# Mutating a nanobody against an HTH cro/C1-type domain-containing protein

Target sequence: MALKTRMKEYRARYQMSQEDLAGLVGVRRETIGNLEKGRYNPSLKLAMDIARVFETTVEELFWFTEE

Starting nanobody (VHH): QVKLEESGGGLVQAGRSLRLSCAASEHLYKLKGSGWFRQAPGKERESVAVINRDGDRTSYADSVKGRFTISRDNAKKTLYLQMNSLKPEDTAVYYCAALSLSRGSGFSWGQGTQVTVSS

Modelled complex:
């Protein structure tokens, strides 16, 4: 099961760097980078915080591909 | 919901400086992160500067690096943006924004303050 995300698209709308988003949601830049690459599943709280920054839902940002 | 109120905007000549303030209704340590965004007419709102919860990490848009400084005063519950060497391209409405730790709170925006830089 691979995690997919639209975070990169949403960050681009605000011209927001990975460092900017990391600072807003309280994680390190590497955490944002790895999440965008689908390298791990975010905690519920992190996913919700990111969705709140982008004013969207967790389901709009994250989904899984078939396995 | 944290309330944010910007002040300090105005009309300034290019090359001059301006300091924006953002008064928060909550102690700043109750925010995960906060920052300044701006929106010029006909453009999307863009990130300008961000500061983390502890205040020890900052990030800046490339177009403002070396000219703008984000900072805060925890005792006054206030975020600042010091804007030096202003250019006409910096003309925009500037917004303070923050993500609250409080349950039921989300990402909050201030009402914005206009900054106009004349040549």
């Amino acid at each position: 099961m691979a995690l997919k995300t639209r975070m990169k698209e949403y960050r681009a709308r605000y011209q927001m760097s990975q460092e900017d988003l990391a600072g807003l949601v309280g994680v390190r830049r590497e955490t944002i980078g790895n999440l965008e690459k689908g390298r791990y599943n975010p905690s519920l709280k992190l996913a919700m915080d990111i969705a709140r920054v982008f004013e969207t839902t967790v389901e709009e940002l994250f989904w899984f591909t078939e396995e | 919901q944290v309330k944010l109120e910007e002040s300090g905007g105005g009309l300034v000549q290019a090359g001059r400086s301006l300091r924006l303030s953002c008064a928060a209704s909550e102690h700043l340590y109750k925010l995960k992160g906060s920052g300044w965004f701006r929106q010029a007419p006909g453009k999307e709102r863009e990130s300008v500067a961000v500061i983390n919860r502890d205040g020890d990490r900052t990030s800046y848009a490339d177009s403002v690096k070396g000219r703008f400084t984000i900072s805060r005063d925890n005792a006054k519950k206030t975020l600042y943006l010091q804007m030096n060497s202003l250019k006409p391209e910096d003309t925009a409405v500037y917004y303070c924004a923050a993500l609250s730790l409080s349950r039921g709170s989300g990402f909050s925006w201030g009402q914005g303050t206009q900054v106009t830089v004349s040549s």

The site on this helix-turn-helix protein was largely helical. One stretch, from target R13 to V27, offered Y14, M16, the acidic E19 and D20, and a nonpolar patch at G23, L24 and V25. A second contributed K45, D49, R52 and V53. Residues are numbered sequentially along each chain, not by an antibody scheme.

In the starting design, binder framework residues F37, E46 and S47 met target Y14, Q15, M16 and D20. CDR2 covered the region from target E19 to V27, CDR1 reached L24, V25 and D49, and CDR3 lay against L24, V25, D49 and V53.

All structures here are models, and every verdict on binding is a prediction from the modeled interface, not a measurement. Mutations refer to the binder, and each design was compared with the parent sequence, the best one up to that point.

## G35->W/R57->L

Predicted binding strength for G35->W/R57->L was far lower than for the parent sequence. In CDR2, R57 had formed a salt bridge with target E19 and a hydrogen bond to the V27 backbone, neither possible for a leucine side chain. In CDR1, G35 had only grazed target L24, but tryptophan needs much more room. The variant had no reliable pose, and either mutation could have been responsible.

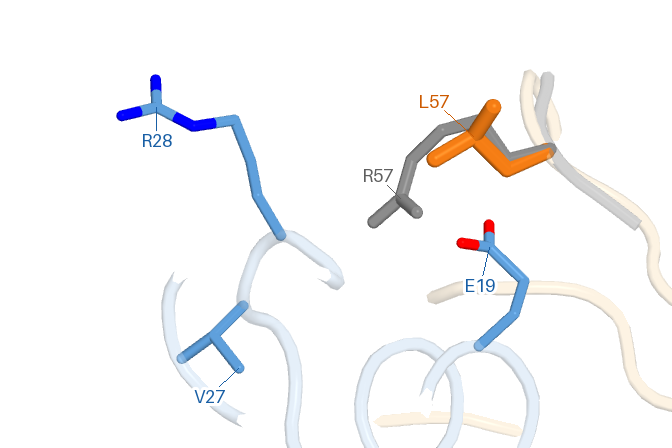
R57->L, overlaid on the parent's pose near target E19, V27 and R28, with the old side chain gray, the new one orange and target residues blue. In every panel, a dashed line is a polar contact in that particular model; only those that persist from model to model count as bonds in the text.

## I51->D

The I51->D interface was predicted to bind much worse. Both residues merely brushed target G23, yet binder S47 lost its packing on target M16 and binder R57 its bond to the V27 backbone. This isoleucine usually faces a nanobody's core, so a charge there may have disturbed the base of CDR2.

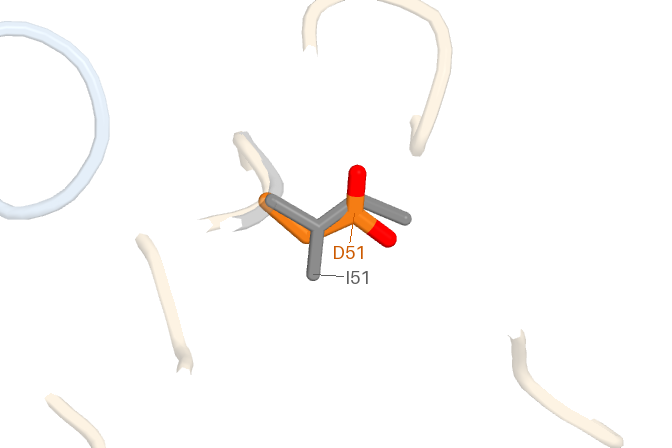
I51->D, with no target residue near enough to draw.

## S102->D

With S102->D, the binder was predicted to outperform the parent sequence. Neither serine nor aspartate at this CDR3 position touched the target consistently, so direct contacts did not explain the gain. A changed loop shape or a distant attraction to target R52 was possible. The mutation was carried forward.

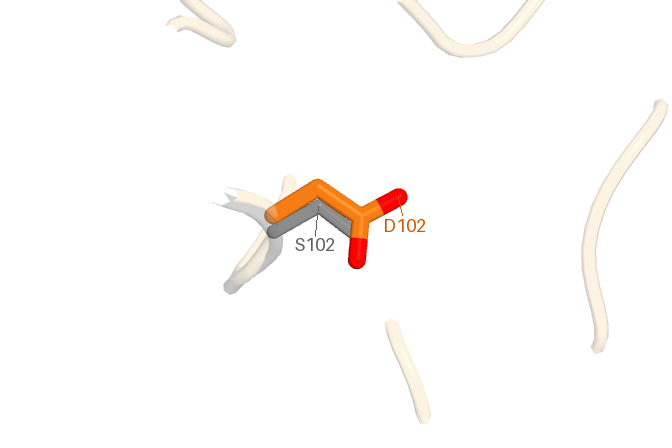
S102->D, with no target residue within drawing range.

## S59->E

Computed binding strength fell far below the parent's with S59->E. In CDR2, S59 had rested against target E19 and hydrogen-bonded to D20. The glutamate variant could not be placed with confidence, plausibly because it pushed a longer, negative side chain toward two target carboxylates.

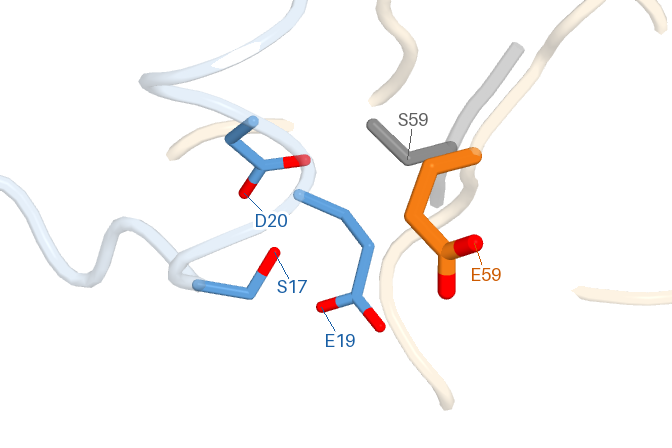
S59->E beside target S17, E19 and D20.

## R57->W/G106->E

For R57->W/G106->E, the modeled interface bound much worse. Tryptophan exchanged arginine's hydrogen bond to the target V27 backbone for packing on E19 and G23, and binder S59 gained packing on D20. In CDR3, G106 had skimmed target R52, but glutamate made no lasting contact despite its opposite charge. The added packing evidently did not compensate, though the loss could not be assigned to either mutation.

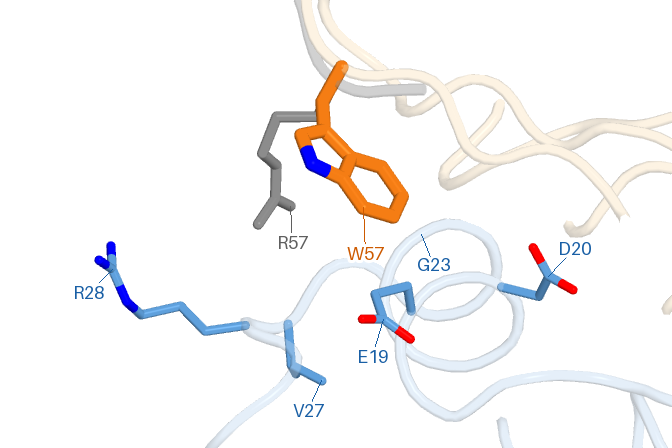
R57->W among target E19, D20, G23, V27 and R28.

## R103->P

The R103->P binder was predicted to outperform its parent. Arginine had made no stable target contact, and proline only lightly touched target R52. Proline may have stiffened CDR3 in a useful shape, or removing a positive charge may have eased the approach to R52. The parent sequence now carried S102->D/R103->P.

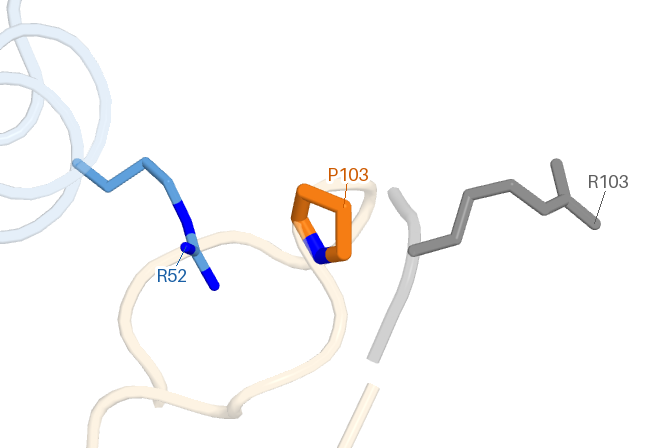
R103->P near target R52.

## S100->D

Predicted binding strength for S100->D was about level with the parent sequence. This CDR3 residue hydrogen-bonded to target R52 through its backbone, and aspartate preserved that bond without adding a salt bridge. A backbone contact can survive a change of side chain, which probably explained the tolerance. Serine stayed.

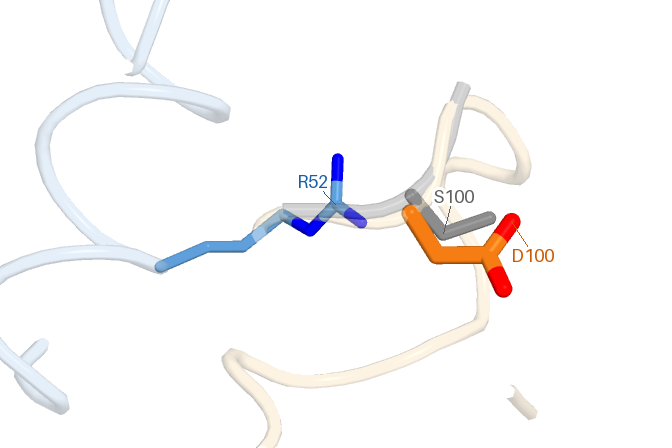
S100->D beside target R52.

## L99->I

With L99->I, the interface was expected to bind much worse. In CDR3, L99 had packed against target V25, D49 and R52, whereas isoleucine reached only the first two. Binder F107 shifted from target L24 to R52, binder F37 picked up L24, and binder K32 lost its packing on D49. Isoleucine is similarly hydrophobic but branches nearer the backbone, so shape appeared to matter here.

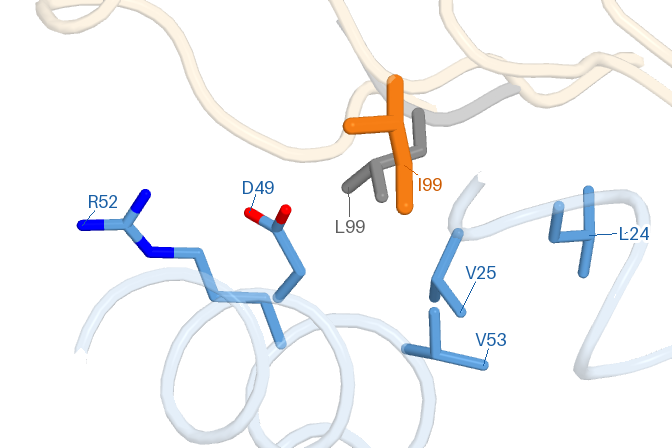
L99->I among target L24, V25, D49, R52 and V53.

## S59->R

The S59->R binder was predicted to underperform the parent by a wide margin. A positive charge might seem suited to target E19 and D20, but arginine scarcely touched D20 and lost serine's packing and hydrogen bond. Binder R57 moved away from the like-charged target R28, without rescuing the design. Since both charges had fared badly at position 59, fit probably mattered more than sign.

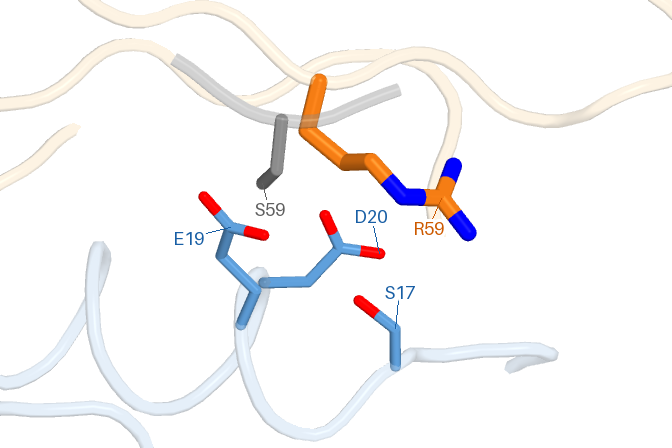
S59->R beside target S17, E19 and D20.

## K32->L

Modeled binding strength for K32->L roughly matched the parent's. In CDR1, K32 had packed on target V25 and D49 and formed a salt bridge with D49, while sitting close to the positive target K45. Leucine kept only the V25 contact, and binder F107 lost its packing on target L24. Relief from repulsion may have offset the missing salt bridge. Lysine was retained.

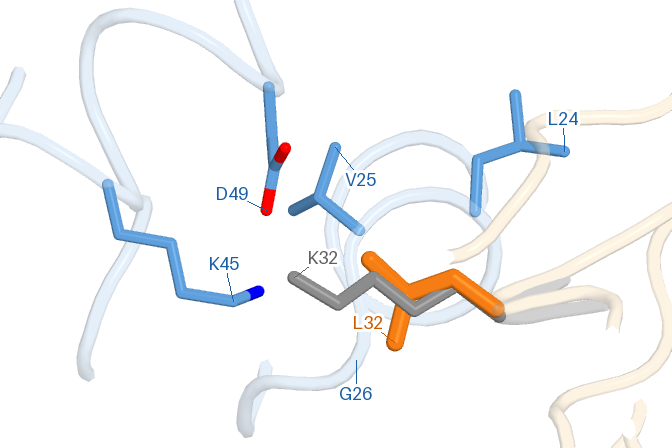
K32->L near target L24, V25, G26, K45 and D49.

## G33->Y/F107->Y

The G33->Y/F107->Y interface was predicted to bind far worse. In CDR1, G33 had made a backbone-to-backbone hydrogen bond with target L24, while F107 in CDR3 lay against L24 and V53. No dependable pose emerged. A ring at position 33 could have crowded the backbones, or a hydroxyl at 107 could have suited its nonpolar neighbors poorly; this design did not separate the two.

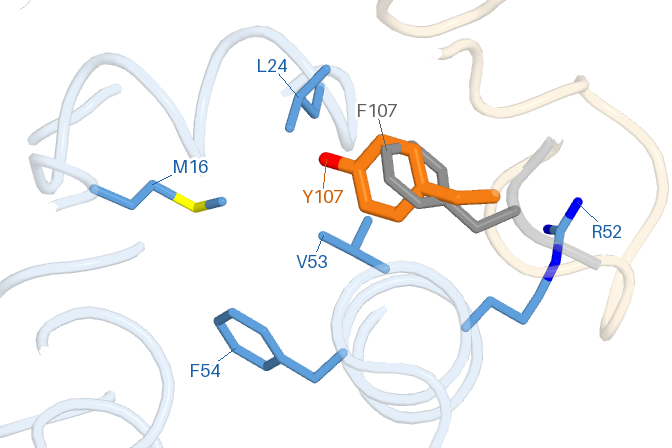
F107->Y, overlaid on the parent's pose among target M16, L24, R52, V53 and F54.

## G33->E

With G33->E alone, the binder was computed to underperform its parent severely. It too lacked a reliable pose, leaving no sign of the backbone bond to target L24. Unlike position 100, this backbone contact seemed sensitive to the side chain. Glycine may have allowed a close approach or backbone conformation that larger residues could not.

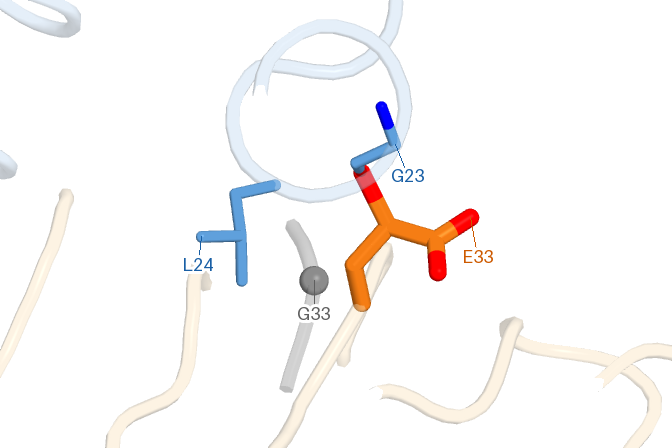
G33->E next to target G23 and L24.

## S59->T/S105->A

Predicted binding strength for S59->T/S105->A was far below the parent's. Threonine kept both the packing on target E19 and the hydrogen bond to D20. In CDR3, alanine lost the backbone hydrogen bond that S105 had made to target R52 and only brushed it. That was the visible change, but a cost from threonine's extra methyl group could not be excluded.

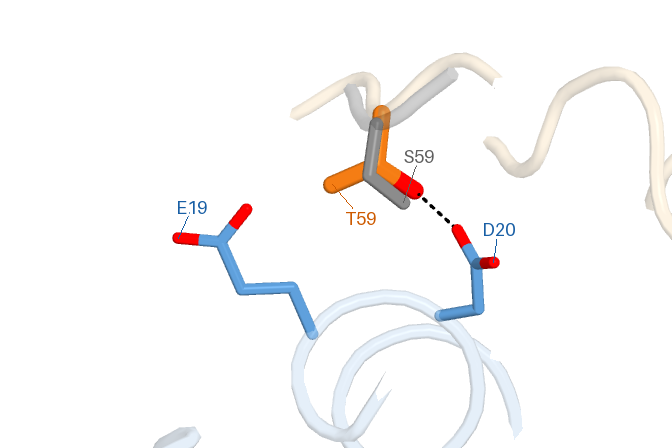
S59->T beside target E19 and D20.

## L99->Q

For L99->Q, the interface was predicted to bind much worse. Glutamine gained a hydrogen bond to target D49 and still packed there, but gave up V25 and R52. Binder G33 and S105 lost their backbone bonds to target L24 and R52, respectively, and binder K32 its packing on D49. New packing by binder F37 and F107 did not make up the difference. As with isoleucine, losing leucine's fit appeared to unsettle the surrounding interface.

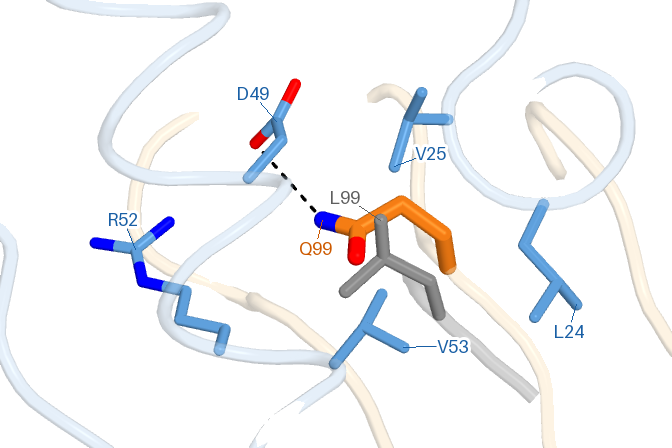
L99->Q among target L24, V25, D49, R52 and V53.

## K32->F

The K32->F binder was expected to underperform the parent badly. No trustworthy pose was found to replace the one in which lysine met target V25 and D49. Leucine had given up the same salt bridge at no clear cost, so the bulk and rigidity of the ring were the likelier problem.

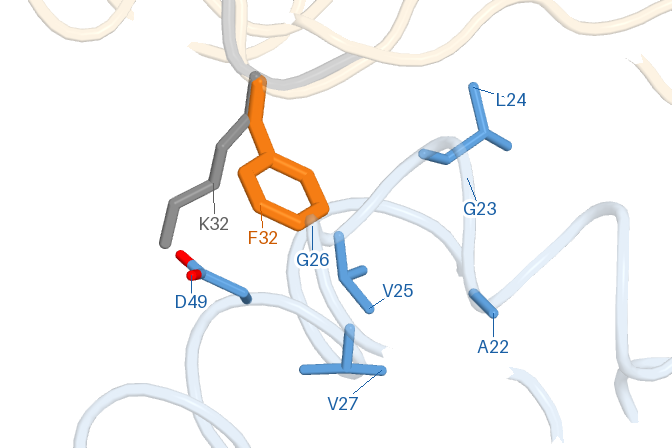
K32->F, overlaid on the parent's pose near target A22 through V27 and D49.

## S59->G

Computed binding strength for S59->G was far lower than for the parent. Glycine barely reached target D20, losing serine's hydrogen bond and its packing on E19. Binder S47 also lost its bond to D20. Other contacts rearranged, including a new salt bridge from binder R45 to target E55, but did not compensate. Being small was apparently insufficient at position 59; the hydroxyl seemed to matter too.

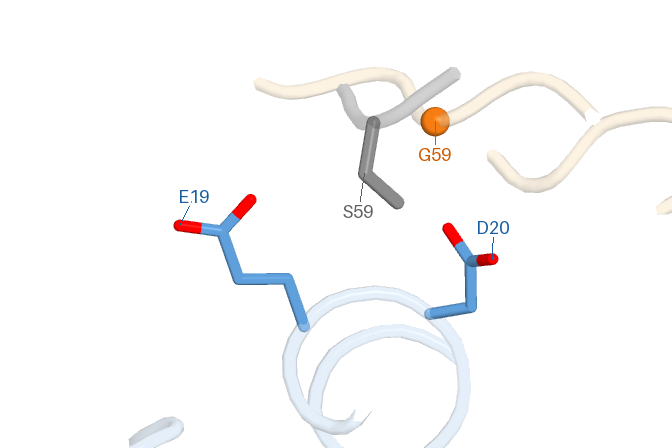
S59->G beside target E19 and D20.

## L101->V/G106->R

The L101->V/G106->R interface was predicted to bind better. Position 101 had no persistent target contact before or after, and arginine at 106 lost glycine's faint touch on target R52. Binder F107 also stopped packing on target L24. These contacts did not account for the gain, which may have come from CDR3 conformation and could not be credited to either mutation alone. Both joined the parent sequence.

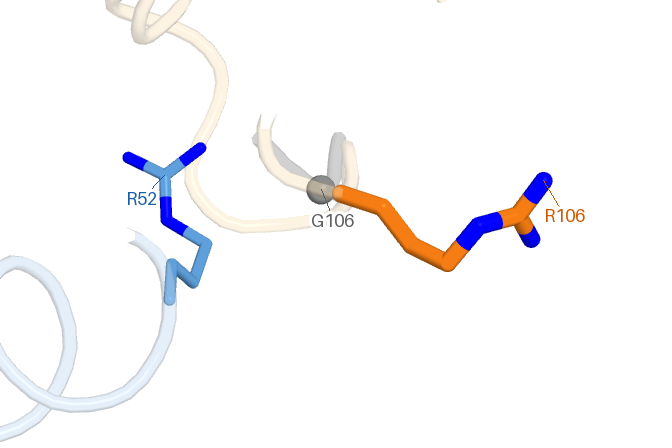
G106->R near target R52.

## S34->T

With S34->T, the binder was predicted to perform like its parent. Both side chains at this CDR1 position just grazed target L24, so the added methyl group seemed neither to fill a gap nor to cause a clash. Serine was kept.

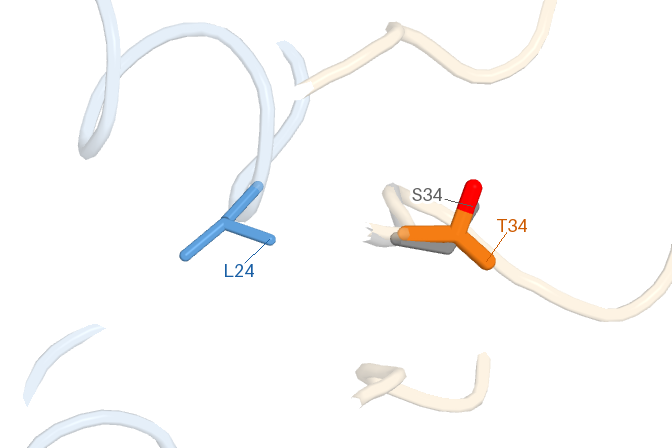
S34->T near target L24.

## S59->N/F107->V

Modeled binding strength for S59->N/F107->V was far below the parent's. Asparagine kept the contacts with target E19 and D20 and added a hydrogen bond to S17, while valine still packed on target V53. Elsewhere, binder G33 lost its backbone bond to target L24, and binder K32 and L99 lost packing on D49 and R52, respectively, although binder F37 gained L24. Either mutation could have shifted the binder, and the extra hydrogen bond did not offset the losses.

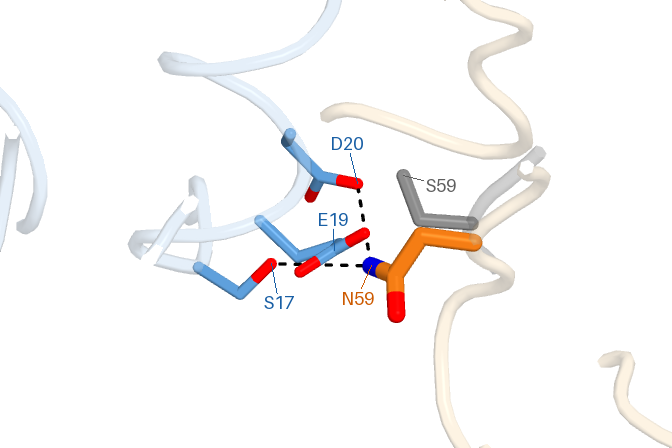
S59->N beside target S17, E19 and D20.

## The resulting design

Best sequence overall: QVKLEESGGGLVQAGRSLRLSCAASEHLYKLKGSGWFRQAPGKERESVAVINRDGDRTSYADSVKGRFTISRDNAKKTLYLQMNSLKPEDTAVYYCAALSVDPGSRFSWGQGTQVTVSS

This design carried L101->V/S102->D/R103->P/G106->R, all in CDR3, and was predicted to bind far better than the start, with a confidently modeled interface. Binder S100, D102 and S105 each hydrogen-bonded to target R52 through their backbones, and L99 packed on V25, D49, R52 and V53. The gains came from positions that had little or no target contact when mutated, suggesting that they improved how the loop was presented.

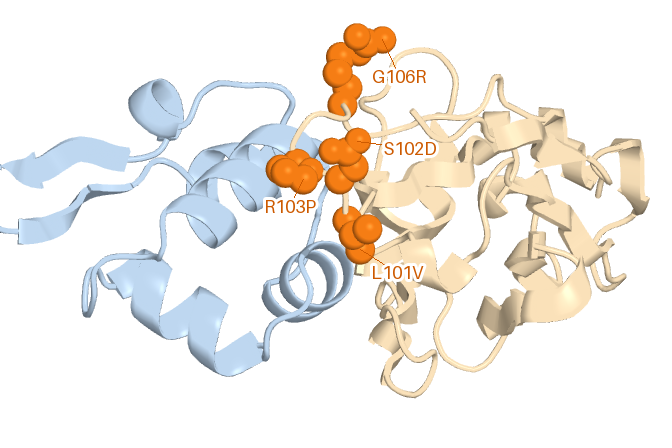
The final complex, with the target pale blue, the binder pale orange and the side chains that differ from the start as orange spheres.

## What this target wants from a binder

The predictions favored three residues in particular: leucine at 99 to fit between target V25, D49 and R52, glycine at 33 for the backbone bond to L24, and serine at 59 to offer a small hydroxyl side chain to D20. They also favored keeping the hydrophobic I51 and a CDR3 that turned its backbone toward target R52. Binder position 32 accepted lysine or leucine, and positions 34 and 100 tolerated the substitutions tried.

Binder R57, bonded to the target V27 backbone, and F107, against V53, looked worth preserving, although neither was mutated alone. Binder F37, R45, E46, S47 and W109 covered the target's Y14, Q15 and M16 region, and V50 lay on D20, G23 and L24, but none was tested.

The predictions argued against bulk at binder position 33, an aromatic ring at 32, an acid at 51, a charge of either sign at 59, and a polar or β-branched replacement at 99. They favored leaving the close-fitting contacts intact and varying the more exposed middle of CDR3.